# Editing an antibody Fv against an iron-sulfur cluster biosynthesis protein

The starting design is an antibody Fv that sits across a helix and several strands of its target, an iron-sulfur cluster biosynthesis protein from Actinospicaceae.

Starting design: VH: QVQLVQSGAEVKKPGASVKVSCKASGYSSINYDIHWVRQAPGQGLEWVGWISLYNGKTFYAQKFRGRVTMTRDTSISTAYMELSRLRSDDTAVYYCARILPFRSLKINWLAPWGRGTLVTVSS VL: QAVLTQPPSVSGAPGQRVTISCTGSSSNIGGGGGVHWYQQLPGTAPKLLIYENNERASGVPDRFSGSKSGTSASLAITGLQAEDEADYYCQSYDISLNRAVFGGGTQLTVL

Target: MLALTDTAVGVIHDLTTQPGLPDGTGLRIAPQAGDNGVGPAFALSLSQAPQAADEVIETADTRVYLEPGVAQQLDDKVLDAHIDEQGEIAFLISQQQPPHTPWQGE

Backbone model:
């Protein structure tokens, strides 16, 4: 399941609770149109509700909706947010870090 | 849940300056951009400029460059717009409004809006 | 002068359909930017009505709809009601100007 950093949660909350947005608004992650063959690309949008078969990640009053194929591709990823030197905010997707243990046995 | 609270109405003479405040209240985990938009009586919306509450960077409409100064005080989440050398055609309601500064998303609508500050310039 | 072009006024009788056009350029509407609509009732601040071309703000009835094609956008109001009488503004972002750009506004008169 896609993990969210604390920063990403706060940023998504601010995005999806803007005045005038319907209850249930979440950040939706879907495939970007126009694949150019360099790998999967993702489109981010605000969505008033999940589409059928979307995976829903809900933390407190923050919602992320994942298109099913995207949910599968992001299962081992982290969604983070970053503020650049110009004050613009961007989402970043990276690999989940393993647990803080030397090795994983069963 | 963010609200923008603007300072009260102002009456000024030609040649004076006015400074309008826009205080953000309510919870926000990020800083954002404050846009200033004015509306003269019976007229449409006119964009004046914006300021980043993050770093104080400003952008002004060409019409107002040299007469407008936008500043902010991050300790109280307040943006300011000062307009100098006032003329009677500067009479307008001055609105502040928020845009969230996202590169990854085209979130470029204005919400929320302040209630507006009437500035009347008369001799 | 407004960067986006709207008709100055439109009118319709109750129950009818009206449309309000918003025409821009390749540097704003045509550049893949969203088109947003605001309703302004007399003596009040503009209020978000439609965002991202066709998404209705909370509490906006489904008789309001938005669309975008090429460098133009349209707001449609069906089942026109007296309380719809207001000024309507379109807004986009212009890449060349690096700012929000507005239409000149459209005064809707009901009958």
């Amino acid at each position: 399941m896609l993990a969210l950093t604390d920063t990403a949660v706060g940023v998504i909350h601010d995005l999806t609770t803007q005045p005038g947005l319907p209850d249930g608004t979440g950040l939706r992650i879907a495939p970007q149109a126009g694949d150019n063959g360099v790998g999967p690309a993702f489109a981010l949008s605000l969505s008033q509700a999940p589409q059928a078969a979307d995976e829903v990640i809900e933390t407190a009053d923050t919602r992320v909706y994942l298109e099913p194929g995207v949910a599968q591709q992001l299962d081992d990823k982290v969604l983070d947010a970053h503020i650049d030197e110009q004050g613009e905010i961007a989402f970043l997707i990276s690999q989940q870090q393993p647990p803080h243990t030397p090795w994983q046995g069963e | 849940q963010v609200q923008l609270v603007q300072s009260g109405a102002e009456v000024k003479k030609p040649g004076a300056s006015v400074k309008v405040s826009c205080k953000a209240s309510g919870y926000s985990s990020i800083n954002y951009d404050i846009h200033w938009v004015r509306q003269a009586p019976g007229q449409g919306l006119e964009w004046v400029g914006w300021i980043s509450l993050y770093n104080g960077k400003t952008f002004y409409a060409q019409k107002f460059r040299g007469r407008v100064t936008m500043t902010r005080d991050t300790s109280i989440s307040t943006a300011y717009m000062e307009l100098s050398r006032l003329r009677s055609d500067d009479t307008a309601v001055y609105y502040c409004a928020r845009i969230l500064p996202f590169r990854s998303l085209k979130i470029n609508w204005l919400a929320p809006w302040g209630r507006g500050t009437l500035v009347t310039v008369s001799s | 002068q407004a960067v986006l072009t709207q008709p100055p006024s439109v009118s319709g009788a109750p129950g009818q359909r009206v449309t309000i056009s918003c025409t821009g350029s390749s540097s704003n509407i045509g550049g893949g930017g969203g088109v947003h609509w605001y309703q302004q009732l007399p003596g009040t601040a503009p209020k978000l009505l439609i965002y991202e071309n066709n998404e209705r703000a909370s509490g906006v009835p489904d008789r309001f709809s938005g669309s975008k094609s090429g460098t133009s956008a349209s707001l449609a109001i069906t089942g026109l009601q007296a309380e719809d009488e207001a000024d309507y503004y379109c807004q986009s972002y212009d890449i060349s100007l690096n700012r929000a750009v507005f239409g000149g506004g459209t005064q809707l008169t009901v009958l």

All structures and binding effects here are computed predictions, not experimental findings. Antibody residues carry HC (heavy chain) or LC (light chain), unprefixed residues are the target's, and numbering is sequential along each chain.

CDR-H3 pairs its backbone with Ile89 and covers a hydrophobic patch around Leu15. CDR-H1 meets the helix at Asp14, CDR-H2 reaches the turn around Glu85, and the light chain lies against Gly20, Leu21 and Gln48. Each design is made from, and compared with, the best design so far.

## HC Arg98 to Phe, HC Arg103 to Lys, HC Leu105 to Trp, LC Ala57 to Ile

Before these edits, HC Arg98 grazes Gln18 and Pro19, HC Arg103 forms salt bridges with Asp84 and Glu88, HC Leu105 contacts Leu15, Leu44 and Ser45, and LC Ala57 touches Gly20. The design is a poorer predicted binder. HC Phe98 and HC Trp105 find no lasting contact and HC Lys103 loses the Glu88 bridge, although LC Ile57 adds Leu21. Tryptophan may be too bulky here, but its effect is not isolated.

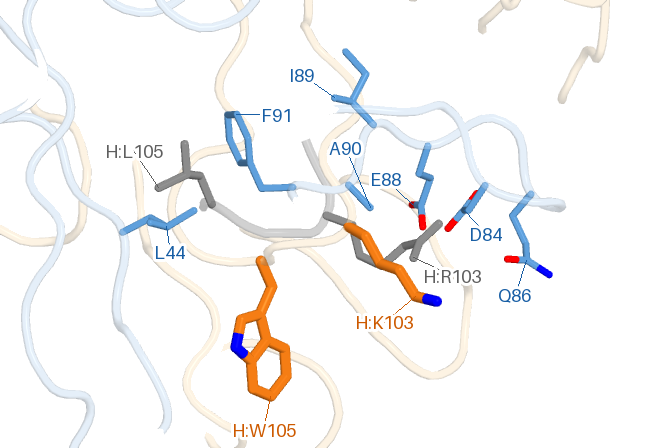
HC Arg103 to Lys and HC Leu105 to Trp (old side chains gray, new orange) beside target residues including Leu44, Asp84 and Glu88 (blue). The close-ups each come from a single predicted structure, whose polar contacts are dashed; a bond that most other predictions lack is treated as absent in the text.

## HC Leu100 to Tyr

Tyrosine replaces a leucine resting on Leu15 and Gln18. The result is inferior by the score. HC Tyr100 keeps both partners, but HC Arg103 loses its Asp84 bridge and its backbone bond to Ile89, suggesting that the larger ring shifts the loop.

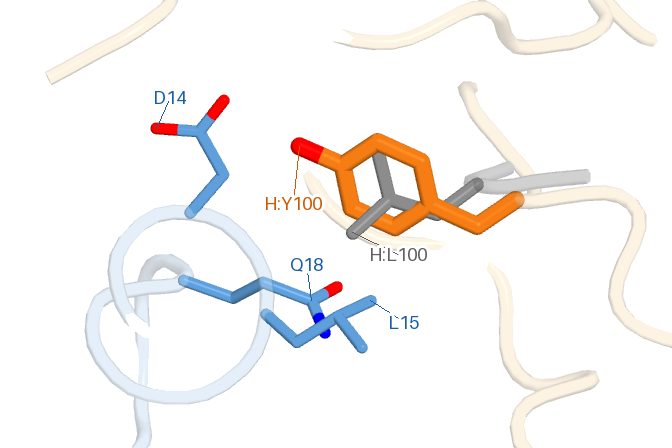
HC Leu100 to Tyr near Asp14, Leu15 and Gln18.

## HC Asn55 to Ser, HC Arg98 to Asn, HC Trp109 to Phe

HC Asn55 hydrogen-bonds to the Glu85 backbone, HC Arg98 brushes Gln18 and Pro19, and HC Trp109 bonds to Gln18 while covering it, Leu21 and Leu46. Shrinking all three gives a poorer predicted binder. HC Ser55 loses contact, HC Asn98 only grazes Gln18, and HC Phe109 keeps the packing but lacks the indole's hydrogen-bond donor. The missing bonds plausibly contribute.

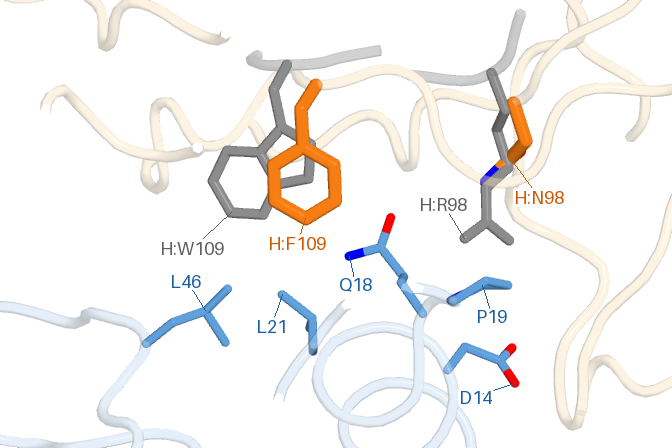
HC Trp109 to Phe and HC Arg98 to Asn near Gln18, Leu21 and Leu46.

## HC Ser28 to Ile, HC Asn55 to Asp, HC Arg98 to Tyr

These edits alter HC Ser28, bonded to Asp14, HC Asn55, bonded to the Glu85 backbone, and the peripheral HC Arg98. By the score, the design is far inferior. HC Ile28 merely leans on Asp14, the other two make no stable contact, and HC Arg103 loses its backbone bond to Ile89. An aspartate may be unwelcome beside the acidic turn.

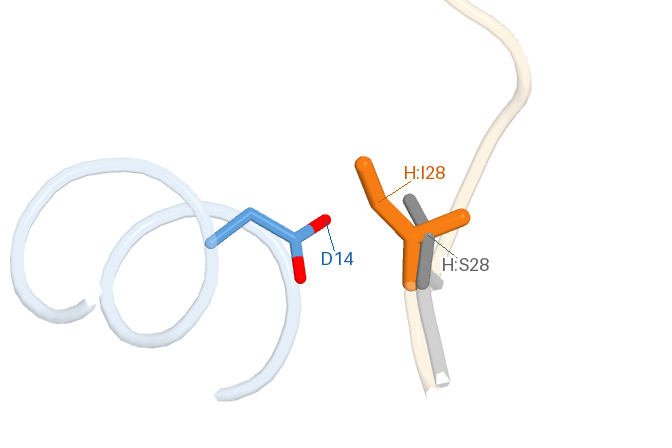
HC Ser28 to Ile beside Asp14.

## HC Phe102 to Ile

Isoleucine replaces a ring seated among Val11, Leu15, Ile89 and Phe91. Predicted binding is poorer. HC Ile102 reaches only Leu15 and Ile89, so this hollow seems to need size as well as hydrophobicity.

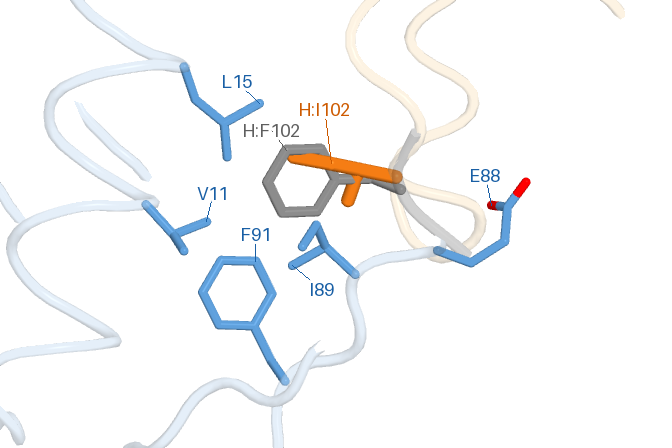
HC Phe102 to Ile among Val11, Leu15, Ile89 and Phe91.

## HC Pro112 to Val

HC Pro112, at the end of CDR-H3, lies against Pro19. With valine there, the design is a much poorer predicted binder and has no reliable placement on the target. Proline's constrained backbone may help set the loop's shape.

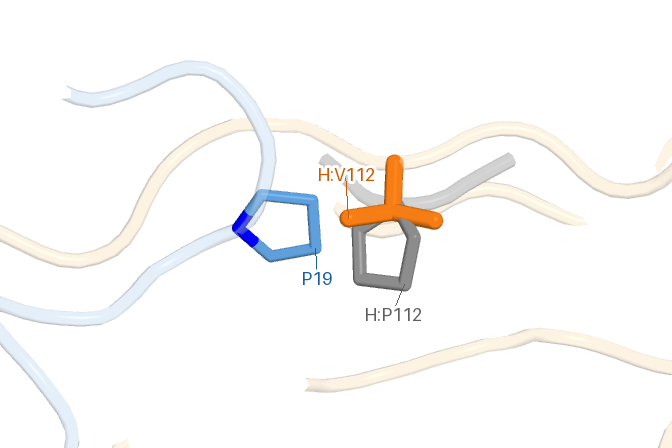
HC Pro112 to Val beside Pro19, laid onto the earlier design's pose.

## HC Tyr54 to Ser, HC Lys57 to Glu, HC Phe102 to Val

HC Tyr54 covers Ile83 and Gly87, HC Lys57 skims Gln86, and HC Phe102 fills its hydrophobic hollow. The combination of edits is inferior by the score. HC Ser54 keeps only Gly87, HC Glu57 has no lasting partner, and HC Val102 misses Val11 and Phe91. Reduced hydrophobic burial is a likely cause.

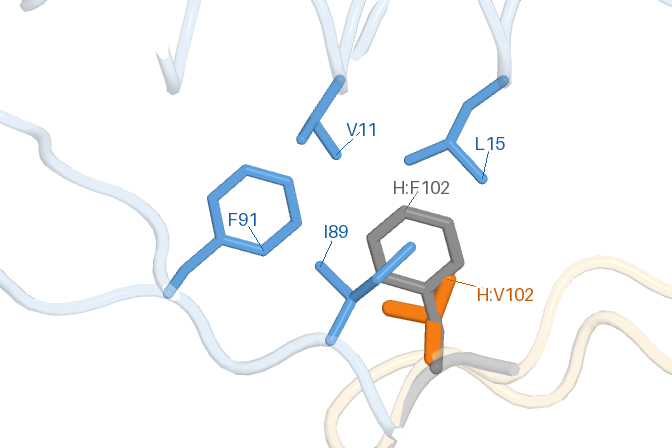
HC Phe102 to Val among Val11, Leu15, Ile89 and Phe91.

## HC Pro112 to Tyr

An aromatic residue now replaces the proline touching Pro19. The design is far inferior by the score, and its position is uncertain. With both valine and tyrosine faring badly, proline's geometry probably matters more than added surface.

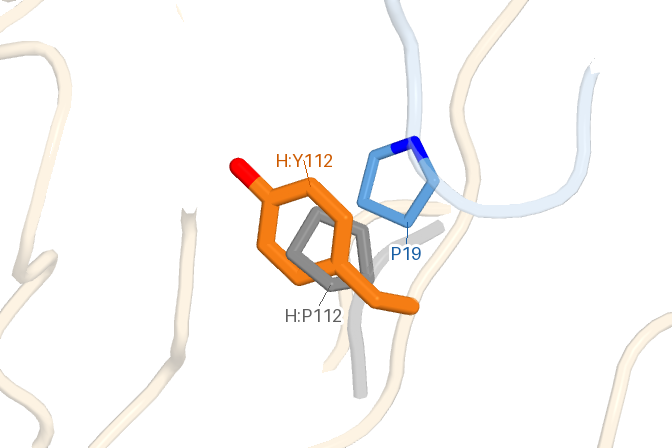
HC Pro112 to Tyr beside Pro19, laid onto the earlier design's pose.

## HC Ser29 to Arg, LC Ala57 to His, LC Ser58 to Trp

HC Ser29 bonds to Gly10 and Asp14, LC Ala57 touches Gly20, and LC Ser58 pairs backbones with Gly20. Enlarging all three makes a much poorer predicted binder. No dependable pose emerges, so crowding at these close approaches is only a possible explanation.

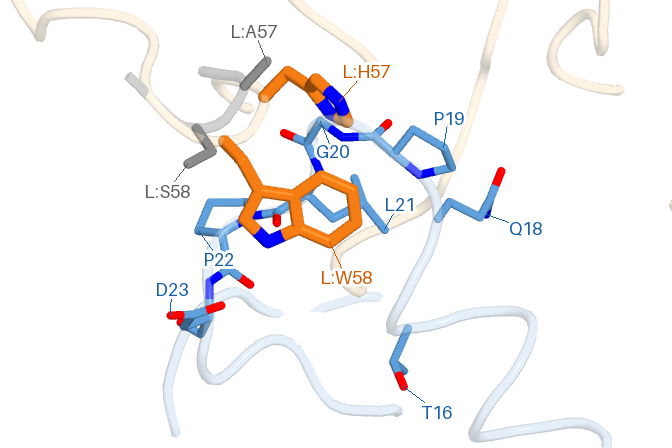
LC Ser58 to Trp and LC Ala57 to His near Gly20 and Leu21, laid onto the earlier design's pose.

## HC Trp109 to Thr

Threonine replaces the indole spanning Gln18, Leu21 and Leu46. Predicted binding is far poorer, and the complex cannot be placed with confidence. So short a side chain probably cannot cover this patch, which phenylalanine still reaches.

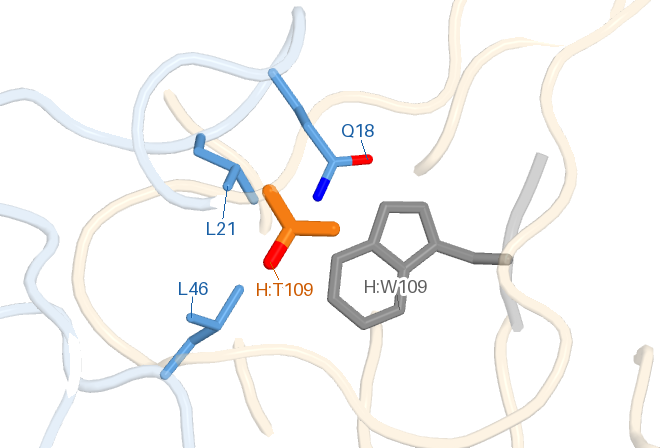
HC Trp109 to Thr near Gln18, Leu21 and Leu46, laid onto the earlier design's pose.

## HC Arg98 to Gly

This edit removes a side chain that only brushes Gln18 and Pro19. The design is superior by the score, and the edit is carried forward. HC Gly98 makes no stable contact. Elsewhere, HC Leu100 gains packing against Asp14 and HC Arg103 against Asp84, while HC Ser29 loses its hydrogen bonds. These contacts do not clearly explain the gain; glycine may let the base of CDR-H3 settle differently.

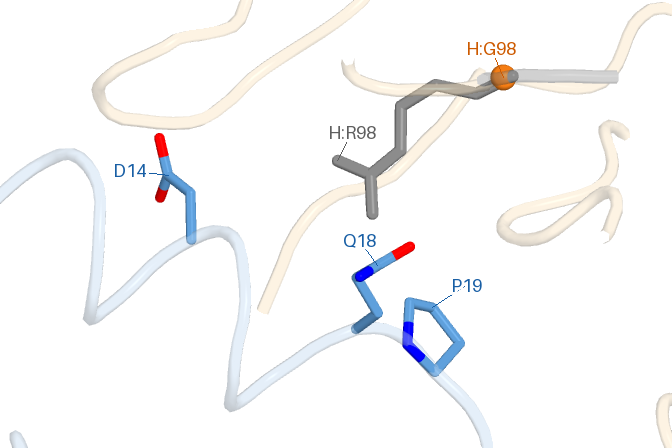
HC Arg98 to Gly near Asp14, Gln18 and Pro19.

## HC Pro101 to Arg, HC Phe102 to Tyr, HC Arg103 to Gly, HC Ser104 to Gly

HC Pro101 and HC Arg103 pair backbones with Ile89, the latter also bridging to Asp84. HC Phe102 contacts Leu15, Ile89 and Phe91, and HC Ser104 grazes Leu44. Rewriting this stretch yields a much poorer predicted binder. HC Arg101 and HC Gly103 bond to Glu88 instead, HC Tyr102 bonds to Asp14 and leaves Phe91, and HC Gly104 skims Ile89. Adjacent glycines may loosen the backbone pairing.

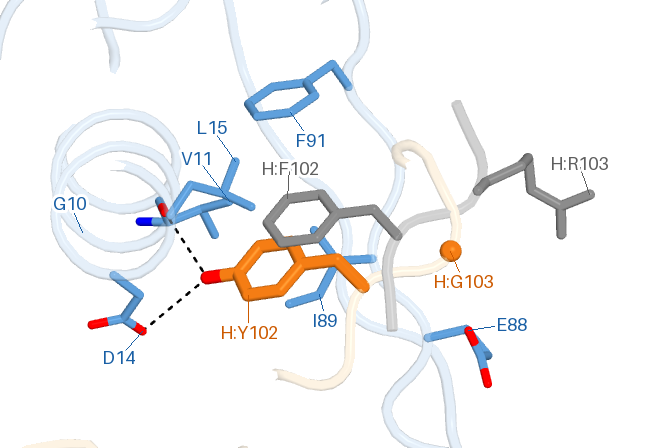
HC Phe102 to Tyr and HC Arg103 to Gly near Asp14, Glu88 and Ile89.

## HC Asn31 to Tyr, HC Asp33 to Tyr, HC Pro101 to Lys, HC Ser104 to Asn

HC Asn31 scarcely reaches Ile83 and Ile89, HC Asp33 has no stable partner, HC Pro101 touches Glu88 and pairs with Ile89, and HC Ser104 grazes Leu44. The design is a better predicted binder, and all four edits are kept.

HC Tyr31 lies across Val11, Ile83 and Ile89, while HC Tyr33 covers Gly87 and bonds to the Gln86 backbone. HC Lys101 preserves the Ile89 pairing, and HC Asn104 bonds to the Phe91 backbone. Added aromatic packing and a more positive charge near the acidic turn may both help, though no edit can be credited alone.

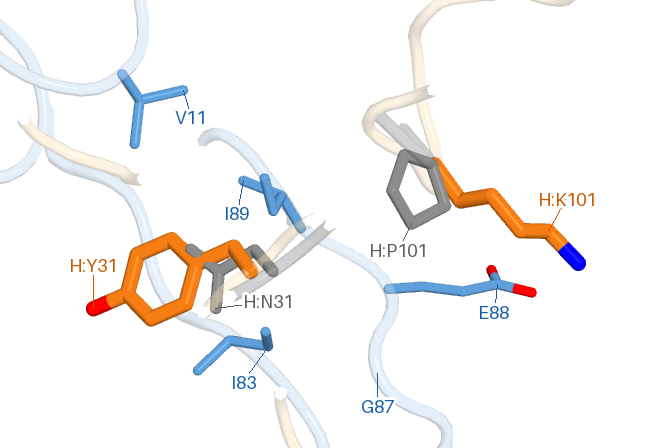
HC Asn31 to Tyr and HC Pro101 to Lys near Val11, Ile83 and Ile89.

## HC Lys101 to Arg, HC Arg103 to Gly, HC Asn104 to Gly

HC Lys101 and HC Arg103 pair with Ile89, HC Arg103 also engages Asp84 and Ala90, and HC Asn104 bonds to Phe91. The edited design is far inferior by the score and lacks a trustworthy pose. The glycines remove bonding side chains and, again, may leave the loop too flexible.

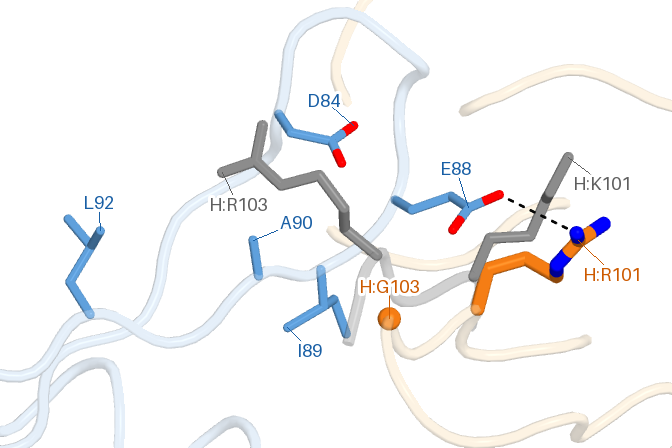
HC Arg103 to Gly and HC Lys101 to Arg near Asp84, Glu88 and Ile89.

## HC Lys101 to Arg, HC Phe102 to Leu, HC Leu105 to His

HC Lys101 pairs with Ile89, HC Phe102 occupies its hollow, and HC Leu105 rests on Leu27, Leu44 and Ser45. Together the edits give a much poorer predicted binder. HC Arg101 adds a Glu88 salt bridge, HC Leu102 loses Val11 and Ile89, and HC His105 leaves its patch to bond with Glu88. The new polar contacts apparently do not repay the lost packing.

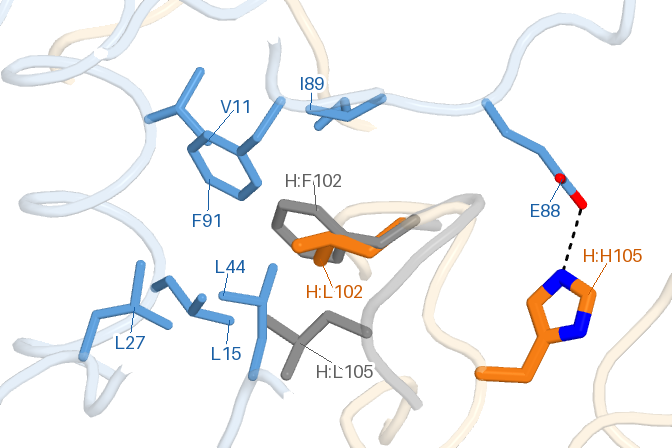
HC Phe102 to Leu and HC Leu105 to His near Leu15, Leu44, Glu88 and Phe91.

## HC Ile30 to Thr, HC Arg103 to Lys, HC Ala111 to Asn

HC Ile30 now has no lasting contact, HC Arg103 engages Asp84, Ile89 and Ala90, and HC Ala111 brushes Gln18 and Pro19. Superior by the score, this design becomes the best design so far. HC Thr30 stays clear of the target, HC Lys103 keeps arginine's partners, and HC Asn111 hydrogen-bonds to Gln18 and the Pro19 backbone. These new bonds are a plausible source of the gain, but the edits are not tested separately.

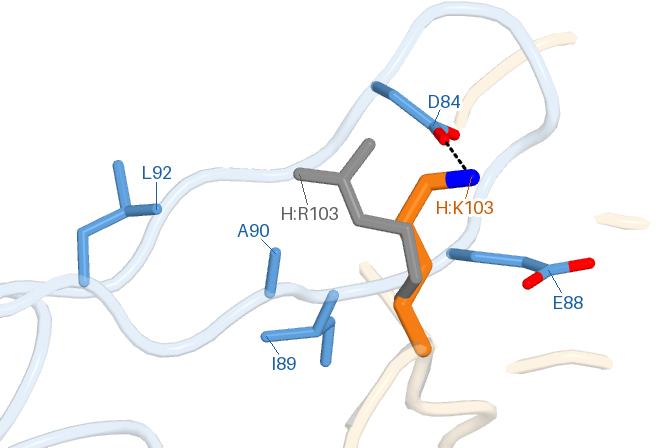
HC Arg103 to Lys near Asp84, Ile89 and Ala90.

## HC Ser29 to Asp, HC Phe102 to Tyr, LC Tyr51 to Arg

HC Ser29 skims Asp14, HC Phe102 sits in its hollow, and LC Tyr51 covers Leu21 and bonds to Gln48. After the edits, predicted binding is far poorer, with no reliable pose. Like charges at Asp14, a hydroxyl in the hollow and lost aromatic packing are all possible causes.

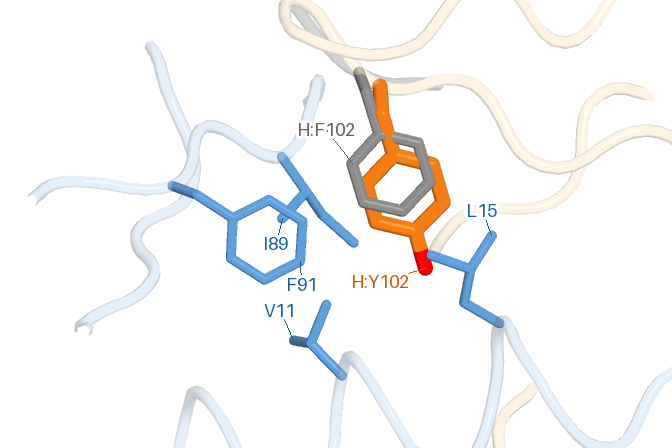
HC Phe102 to Tyr among Val11, Leu15, Ile89 and Phe91.

## HC Ser28 to Arg, HC Tyr31 to Asn, HC Phe102 to Val

HC Ser28 bonds to Val11 and Asp14, while the rings of HC Tyr31 and HC Phe102 both reach Val11 and Ile89. The design proves far inferior by the score. HC Arg28 lies against Gly10 and His13, HC Asn31 gains a bond to the Gly87 backbone, and HC Val102 retains Leu15, Ile89 and Phe91. All three lose Val11, which may account for the drop.

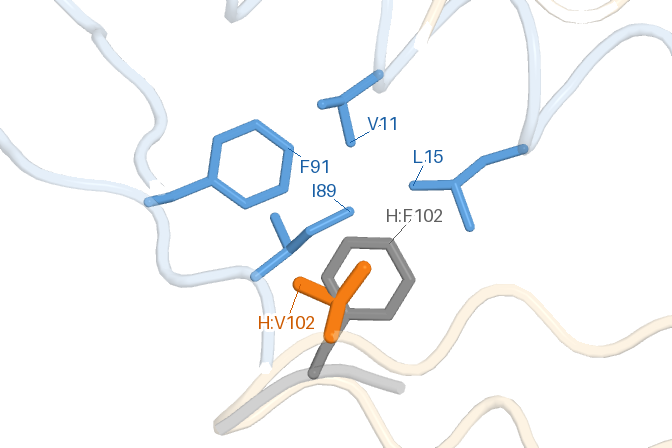
HC Phe102 to Val among Val11, Leu15, Ile89 and Phe91.

## The combined edits

The best design overall carries HC Ile30 to Thr, HC Asn31 to Tyr, HC Asp33 to Tyr, HC Arg98 to Gly, HC Pro101 to Lys, HC Arg103 to Lys, HC Ser104 to Asn and HC Ala111 to Asn. It is a far better predicted binder than the start, with a confidently modelled interface.

Final design: VH: QVQLVQSGAEVKKPGASVKVSCKASGYSSTYYYIHWVRQAPGQGLEWVGWISLYNGKTFYAQKFRGRVTMTRDTSISTAYMELSRLRSDDTAVYYCAGILKFKNLKINWLNPWGRGTLVTVSS VL: QAVLTQPPSVSGAPGQRVTISCTGSSSNIGGGGGVHWYQQLPGTAPKLLIYENNERASGVPDRFSGSKSGTSASLAITGLQAEDEADYYCQSYDISLNRAVFGGGTQLTVL

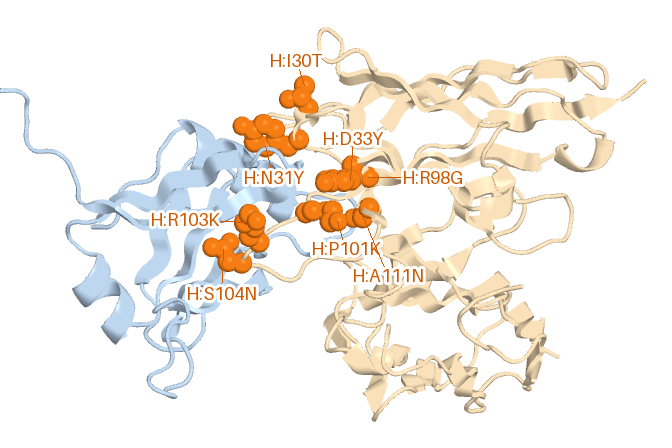
The final complex, with the target pale blue, the binder pale orange and side chains that differ from the start as orange spheres.

The predictions favor a CDR-H3 that pairs its backbone with Ile89 through HC 101 and HC 103 and offers Asp84 a positive charge. They favor phenylalanine at HC 102, leucine at HC 100 and HC 105, and tryptophan at HC 109 for the hydrophobic surface, with glycine at HC 98 and proline at HC 112 at the loop's base. In combination with other edits, they also favor tyrosines at HC 31 and HC 33 and hydrogen-bonding asparagines at HC 104 and HC 111.

They disfavor smaller side chains at HC 102 and HC 109 and replacement of HC Pro112. Less certainly, since these edits come in groups, they disfavor glycines at HC 103 and HC 104, bulky residues beside Gly20, and acidic residues facing Asp14 or the turn around Glu85.